# Reading a nanobody interface with a DUF433 protein

The target is a DUF433 domain-containing protein from a Dehalococcoidia bacterium, or possibly one domain of it. The binder is a 117-residue nanobody.

Target sequence: MSAEPEPQSESIDPRGHIVRTPGVVGGRPRIAGTRVRVVDVVEWHQGVGLSVEEIVANFPLSLADVYASLAYYHDHRDEIEEERREDEQYVERLLEQHPDRVHVFEE

Starting nanobody: QVQLVESGGGLVQAGGSLRLSCAASGITFRKLSAAWYRQDPGKQRALVARILPGYYIEYDDSVKGRFTISRDNAKNTVHLQMNSLKPEDTAVYYCNAQDLKTGTEYWGQGTQVTVSS

The site spans helices and loops, mixing hydrophobic target residues (Trp44, Val48, Leu50, Phe59, Val91) with acidic ones (Asp40, Glu43, Glu54, Asp87). Numbering is sequential along each chain, with no antibody scheme.

Every structure and binding effect here is computed, not measured. Each variant makes its replacements in the running best, initially the starting nanobody, and is compared with it.

## 1. Position 101

How does replacing lysine 101 with arginine affect the bound state? Its predicted stability is essentially unaltered.

In CDR3, Lys101 forms a salt bridge with the target's Glu54, hydrogen-bonds to its Gly49 backbone and rests on its Leu50. Arginine keeps only the Leu50 contact. The pose shifts and the binder's Tyr56 reaches the target's Arg35, perhaps compensating. Lysine stays.

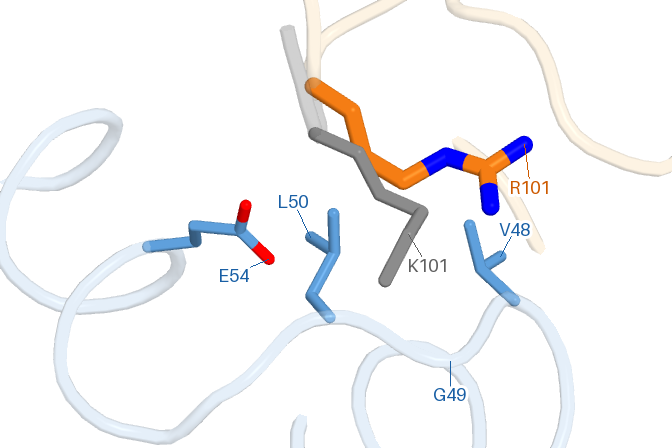
Lysine 101 to arginine near the target's Gly49, Leu50 and Glu54, with the old side chain gray, the new one orange and target residues blue. Each close-up shows one of several predicted models, with close polar atoms joined by dashes; a bond that most other predictions lack is treated as absent in the text.

## 2. Position 55

How does the tyrosine 55 to aspartate variant compare with the running best? It is predicted to underperform badly.

This CDR2 tyrosine lies against the target's Asp87, Val91 and Phe105. With aspartate, no reliable bound arrangement emerges. Removing a ring and placing negative charge near Asp87 are both plausible causes. Tyrosine stays.

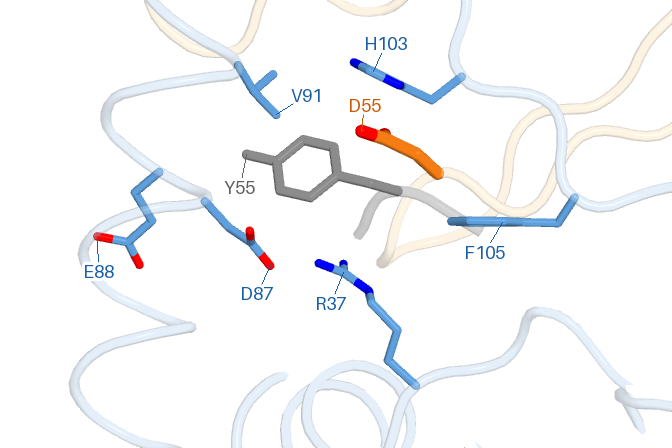
Tyrosine 55 to aspartate, with the target's Asp87, Val91 and Phe105.

## 3. Position 56

What does changing tyrosine 56 to tryptophan do to affinity? It lowers the predicted affinity.

Either ring at this CDR2 position meets the target's Val36, Asp40 and Trp44, but the binder's Leu52 now loses touch with Trp44. The bulkier ring may disturb the surrounding fit, and it is not kept.

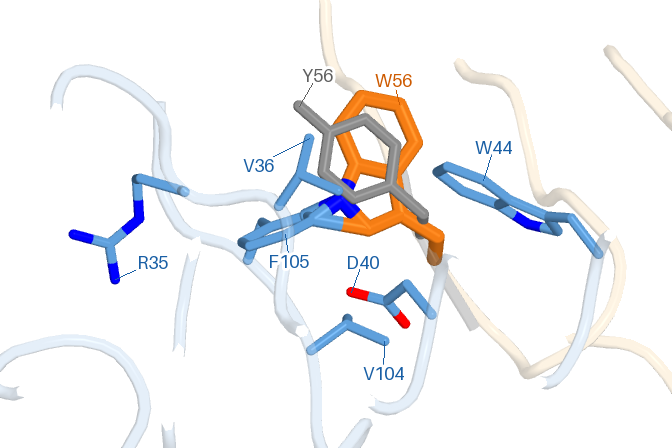
Tyrosine 56 to tryptophan, with the target's Val36, Asp40 and Trp44.

## 4. Position 57

Does the binder attach better after changing isoleucine 57 to valine? No, it is expected to attach about as before.

Ile57, in CDR2, touches the target's Val104, while the shorter valine makes no lasting contact. That contact apparently matters little. Isoleucine stays.

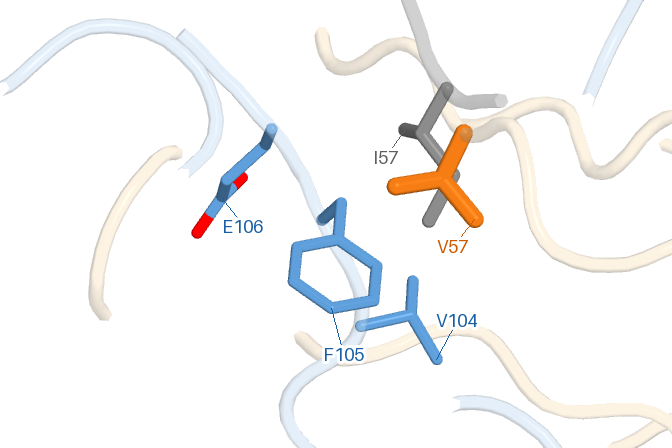
Isoleucine 57 to valine, near the target's Val104.

## 5. Position 98

If the running best acquires glutamine 98 to arginine, which way does binding move? Upward, according to the prediction.

This CDR3 glutamine has no consistent partner, and arginine only grazes the target's Asn58. The pose shifts, bringing the binder's Tyr56 against the target's Arg35. These contacts hardly explain the gain, though positive charge may suit an acidic target. This variant becomes the running best.

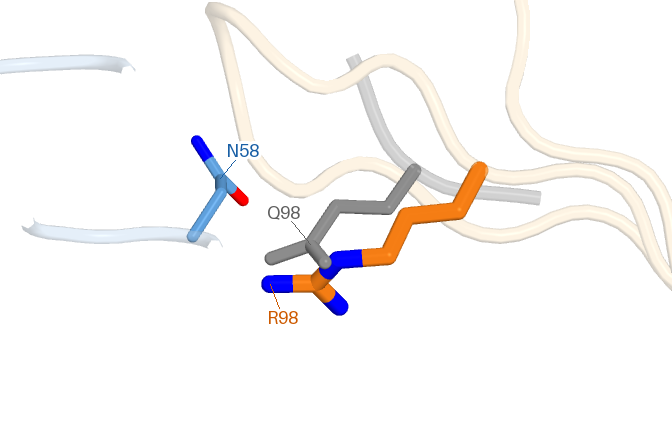
Glutamine 98 to arginine, beside the target's Asn58.

## 6. Position 52

What is the impact of leucine 52 to phenylalanine on the bound state? It is predicted to be stabilised.

Leu52, in CDR2, touches the target's Trp44 and Phe59. Phenylalanine meets only Phe59, so a favorable ring-to-ring fit may outweigh the lost contact. As the pose shifts, the binder's Arg30 forms a salt bridge with the target's Glu43, and its Tyr56 leaves the target's Asp40. Phe52 joins Arg98 in the running best.

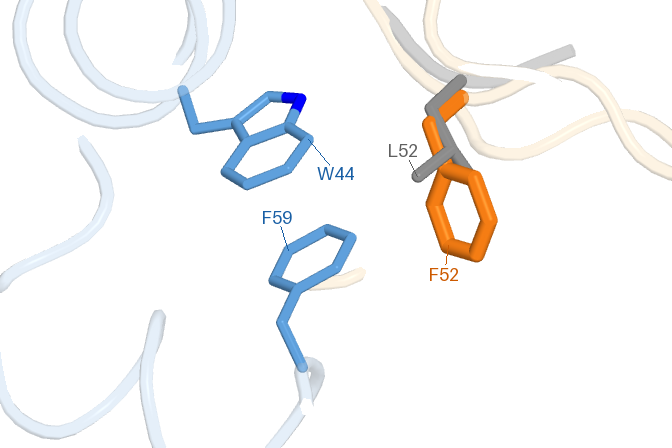
Leucine 52 to phenylalanine, with the target's Trp44 and Phe59.

## 7. Position 101

How does lysine 101 to arginine fare against this updated running best? It probably matches it in modelled binding.

Arginine lies against the target's Leu50 and Glu54 but lacks lysine's salt bridge and hydrogen bond. Elsewhere, the binder's Arg19 reaches the target's His98, and its Tyr56 adds the target's Asp40 and Phe59. Gains and losses seem to cancel, and lysine stays.

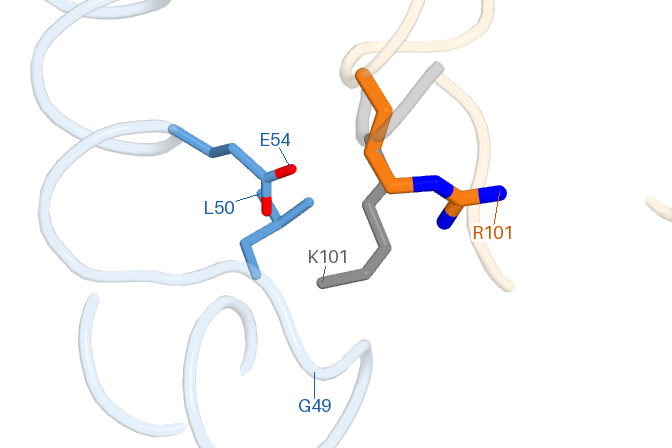
Lysine 101 to arginine, with the target's Gly49, Leu50 and Glu54.

## 8. Position 55

What does tyrosine 55 to phenylalanine do to affinity? Nothing meaningful: predicted affinity holds steady.

The ring still covers the target's Asp87 and Val91 and adds Glu88, suggesting the hydroxyl is dispensable. In the shifted pose, the binder's Tyr56 trades the target's Arg35 for Asp40, and its Arg30 loses the salt bridge. Tyrosine stays.

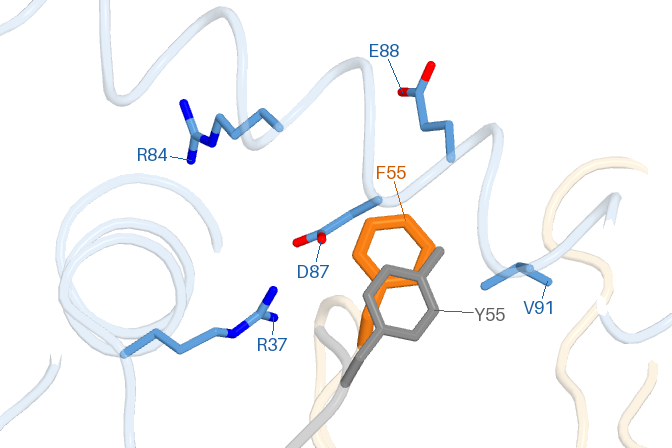
Tyrosine 55 to phenylalanine, with the target's Asp87, Glu88 and Val91.

## 9. Position 52

Does changing phenylalanine 52 to proline help the binder attach? No, it is predicted to attach less well.

Proline touches the target's Trp44 as well as Phe59, but offers no aromatic face and constrains the backbone. The pose moves: the binder's Tyr56 regains the target's Asp40, while its Arg30 and Lys31 part from the target's Glu43 and Val48. Phenylalanine stays.

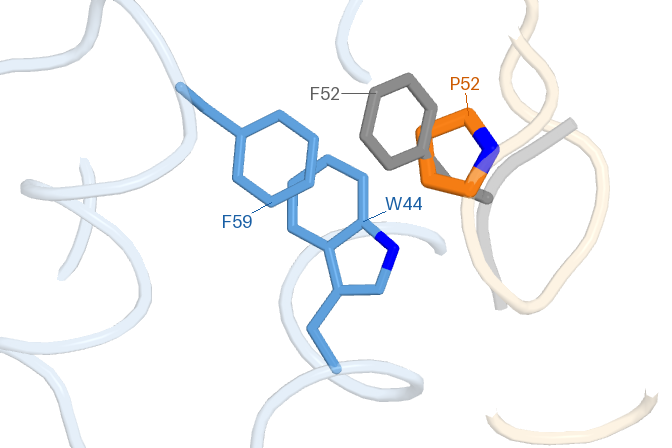
Phenylalanine 52 to proline, with the target's Trp44 and Phe59.

## 10. Position 53

Which way would proline 53 to asparagine move binding? Sharply downward, the prediction says.

Pro53, in CDR2, nestles against the target's Trp44 and Val48 and hydrogen-bonds to Trp44 through its backbone. Asparagine keeps that bond and the Val48 contact but no longer packs against Trp44. The pose shifts, and the binder's Arg30 and Lys31 again lose their partners. A flexible, polar residue probably suits this hydrophobic spot poorly. Proline stays.

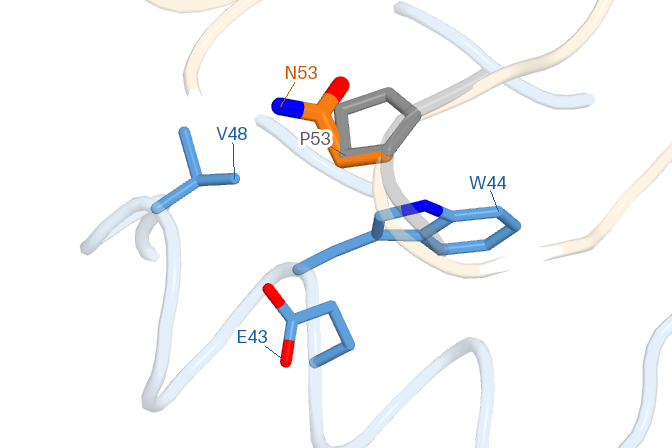
Proline 53 to asparagine, with the target's Glu43, Trp44 and Val48.

## 11. Positions 29, 99 and 101

How do phenylalanine 29 to leucine, aspartate 99 to arginine and lysine 101 to arginine together affect the bound state? It is computed to be more stable.

Positions 29 (CDR1) and 99 (CDR3) make no sustained target contact before or after. Arg101 retains lysine's interactions with the target's Gly49, Leu50 and Glu54, and also packs against Glu54. The pose shifts, letting the framework's Arg19 touch the target's His98 and its Gln81 hydrogen-bond to the same residue.

Added positive charge may help, but no single replacement can take the credit, and Arg101 alone made no clear difference. All three enter the running best.

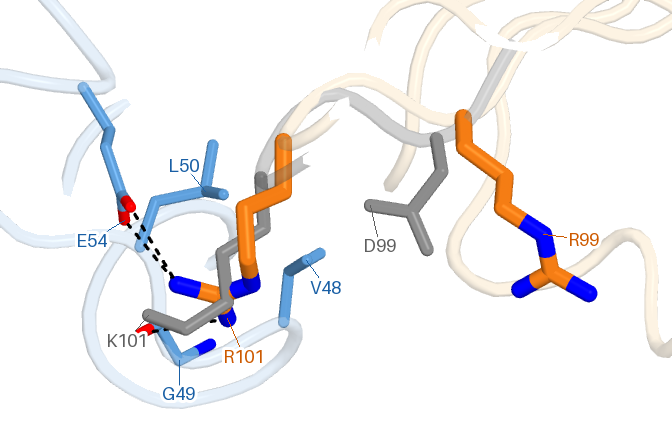
Lysine 101 to arginine and aspartate 99 to arginine, with the target's Gly49, Leu50 and Glu54.

## 12. Position 52

How does returning phenylalanine 52 to leucine compare with the running best? It is predicted to underperform.

Leucine touches the target's Trp44 as well as Phe59, and the framework's Arg19 and His79 gain contacts with the target's His98 backbone and Asp100. The extra contacts do not account for the decline, which again suggests that the aromatic fit matters more. Phenylalanine stays.

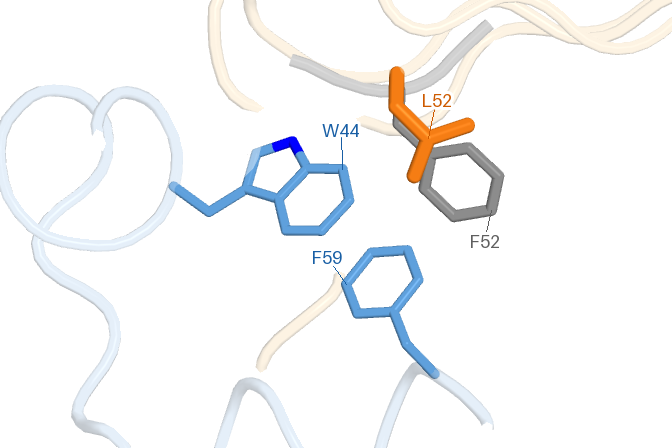
Phenylalanine 52 to leucine, with the target's Trp44 and Phe59.

## 13. Positions 53, 56 and 100

What do proline 53 to isoleucine, tyrosine 56 to asparagine and leucine 100 to aspartate do to affinity? They lower the predicted affinity greatly.

Beforehand, Pro53 sits on the target's Trp44 and Val48, while Tyr56 spans its Arg35, Val36, Asp40, Trp44 and Phe59. Leu100, in CDR3, touches the target's Leu50 and Asn58, with a backbone hydrogen bond to the latter. Afterward, the complex cannot be modelled with confidence. Lost hydrophobic packing is a likely cause, but the blame cannot be divided. None is kept.

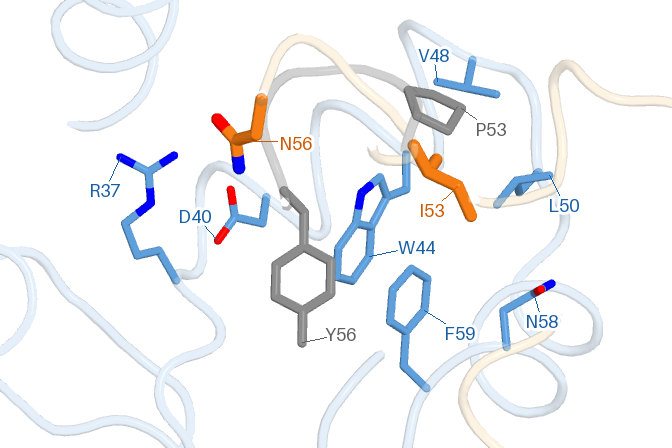
Proline 53 to isoleucine and tyrosine 56 to asparagine, with the target's Asp40, Trp44, Val48 and Phe59.

## 14. Position 53

Does the binder attach better with proline 53 changed to alanine? No, its modelled attachment is weaker.

The backbone hydrogen bond to the target's Trp44 survives, but packing against Trp44 and Val48 disappears. The pose shifts, and the binder's Arg19 reaches the target's Asp100. As with asparagine, the bond alone seems insufficient without proline's ring. Proline stays.

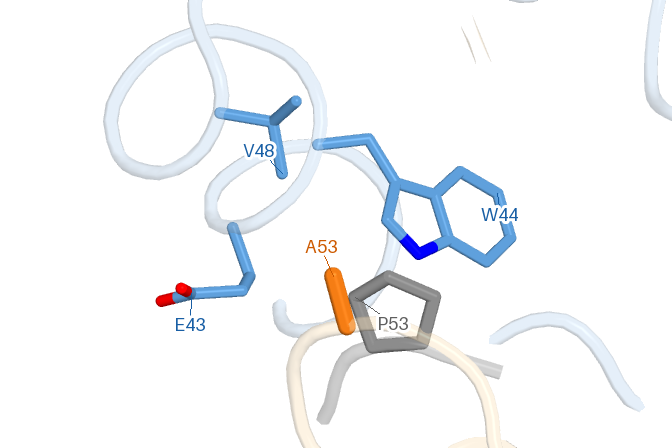
Proline 53 to alanine, with the target's Trp44 and Val48.

## 15. Position 55

Where would tyrosine 55 to tryptophan take binding? Most likely downward, by the prediction.

Both rings contact the target's Asp87 and Val91, so the contacts leave this unexplained. The pose does shift, perhaps to accommodate the extra bulk. Tyrosine stays.

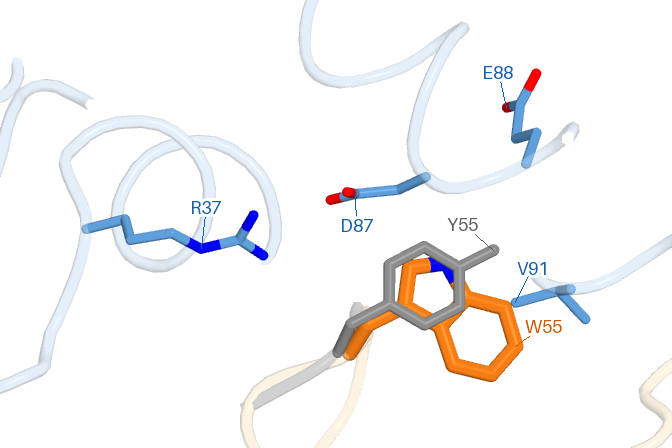
Tyrosine 55 to tryptophan, with the target's Asp87 and Val91.

## 16. Positions 52, 54 and 100

What do phenylalanine 52 to methionine, glycine 54 to arginine and leucine 100 to tyrosine do to the bound state? It is predicted to be severely destabilised.

In the running best, Phe52 meets the target's Phe59, Gly54 in CDR2 brushes its Glu43, and Leu100 engages its Leu50 and Asn58. The variant yields no trustworthy pose. Crowding at 54 or 100, or losing the ring at 52, could each contribute. None is kept.

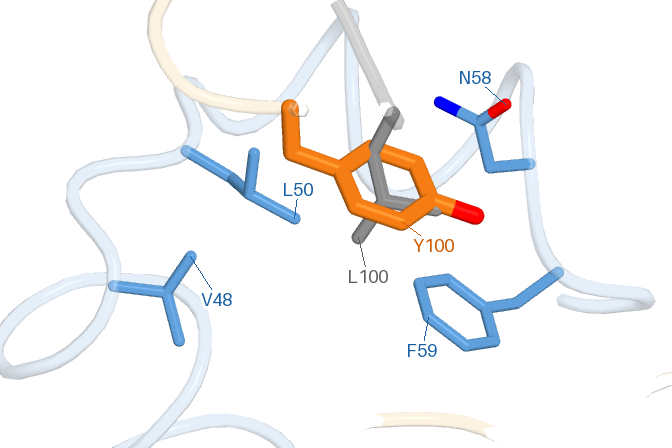
Leucine 100 to tyrosine, with the target's Leu50, Asn58 and Phe59.

## The overall best design

Variant 11 is the best, carrying Leu29, Phe52, Arg98, Arg99 and Arg101. Its modelled interface is confident, and it is predicted to bind far better than the starting nanobody.

Final sequence: QVQLVESGGGLVQAGGSLRLSCAASGITLRKLSAAWYRQDPGKQRALVARIFPGYYIEYDDSVKGRFTISRDNAKNTVHLQMNSLKPEDTAVYYCNARRLRTGTEYWGQGTQVTVSS

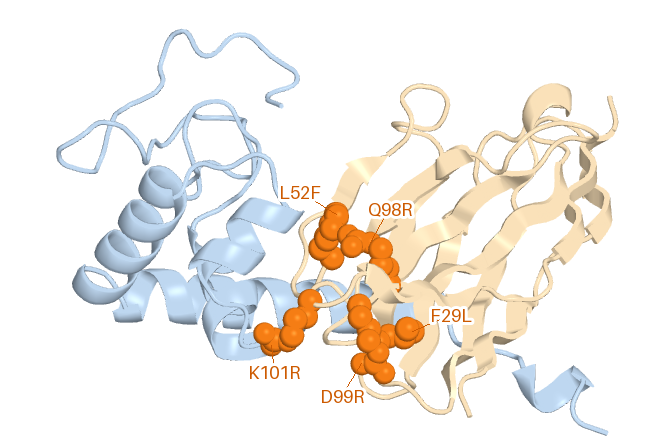
The final complex, with the target pale blue, the binder pale orange and side chains that differ from the start as orange spheres.

## What this target wants

The predictions favor a closely fitted CDR2: phenylalanine at 52 against the target's Phe59, proline at 53 on its Trp44 and Val48, tyrosine or phenylalanine at 55 over its Asp87 and Val91, and tyrosine at 56 beside its Val36 and Trp44.

In CDR3, they favor arginine at 98, which hydrogen-bonds to the target's Asn58 in the final model, and accept lysine or arginine at 101 near its Glu54. Leu100 on the target's Leu50 looks worth keeping, though it was never replaced alone. Leu29 and Arg99 have support only as part of a group.

They disfavor leucine or proline at 52, asparagine or alanine at 53, aspartate at 55, and tryptophan at 55 or 56. On this surface, side chains of the right shape appear to matter more than extra bulk or extra contacts.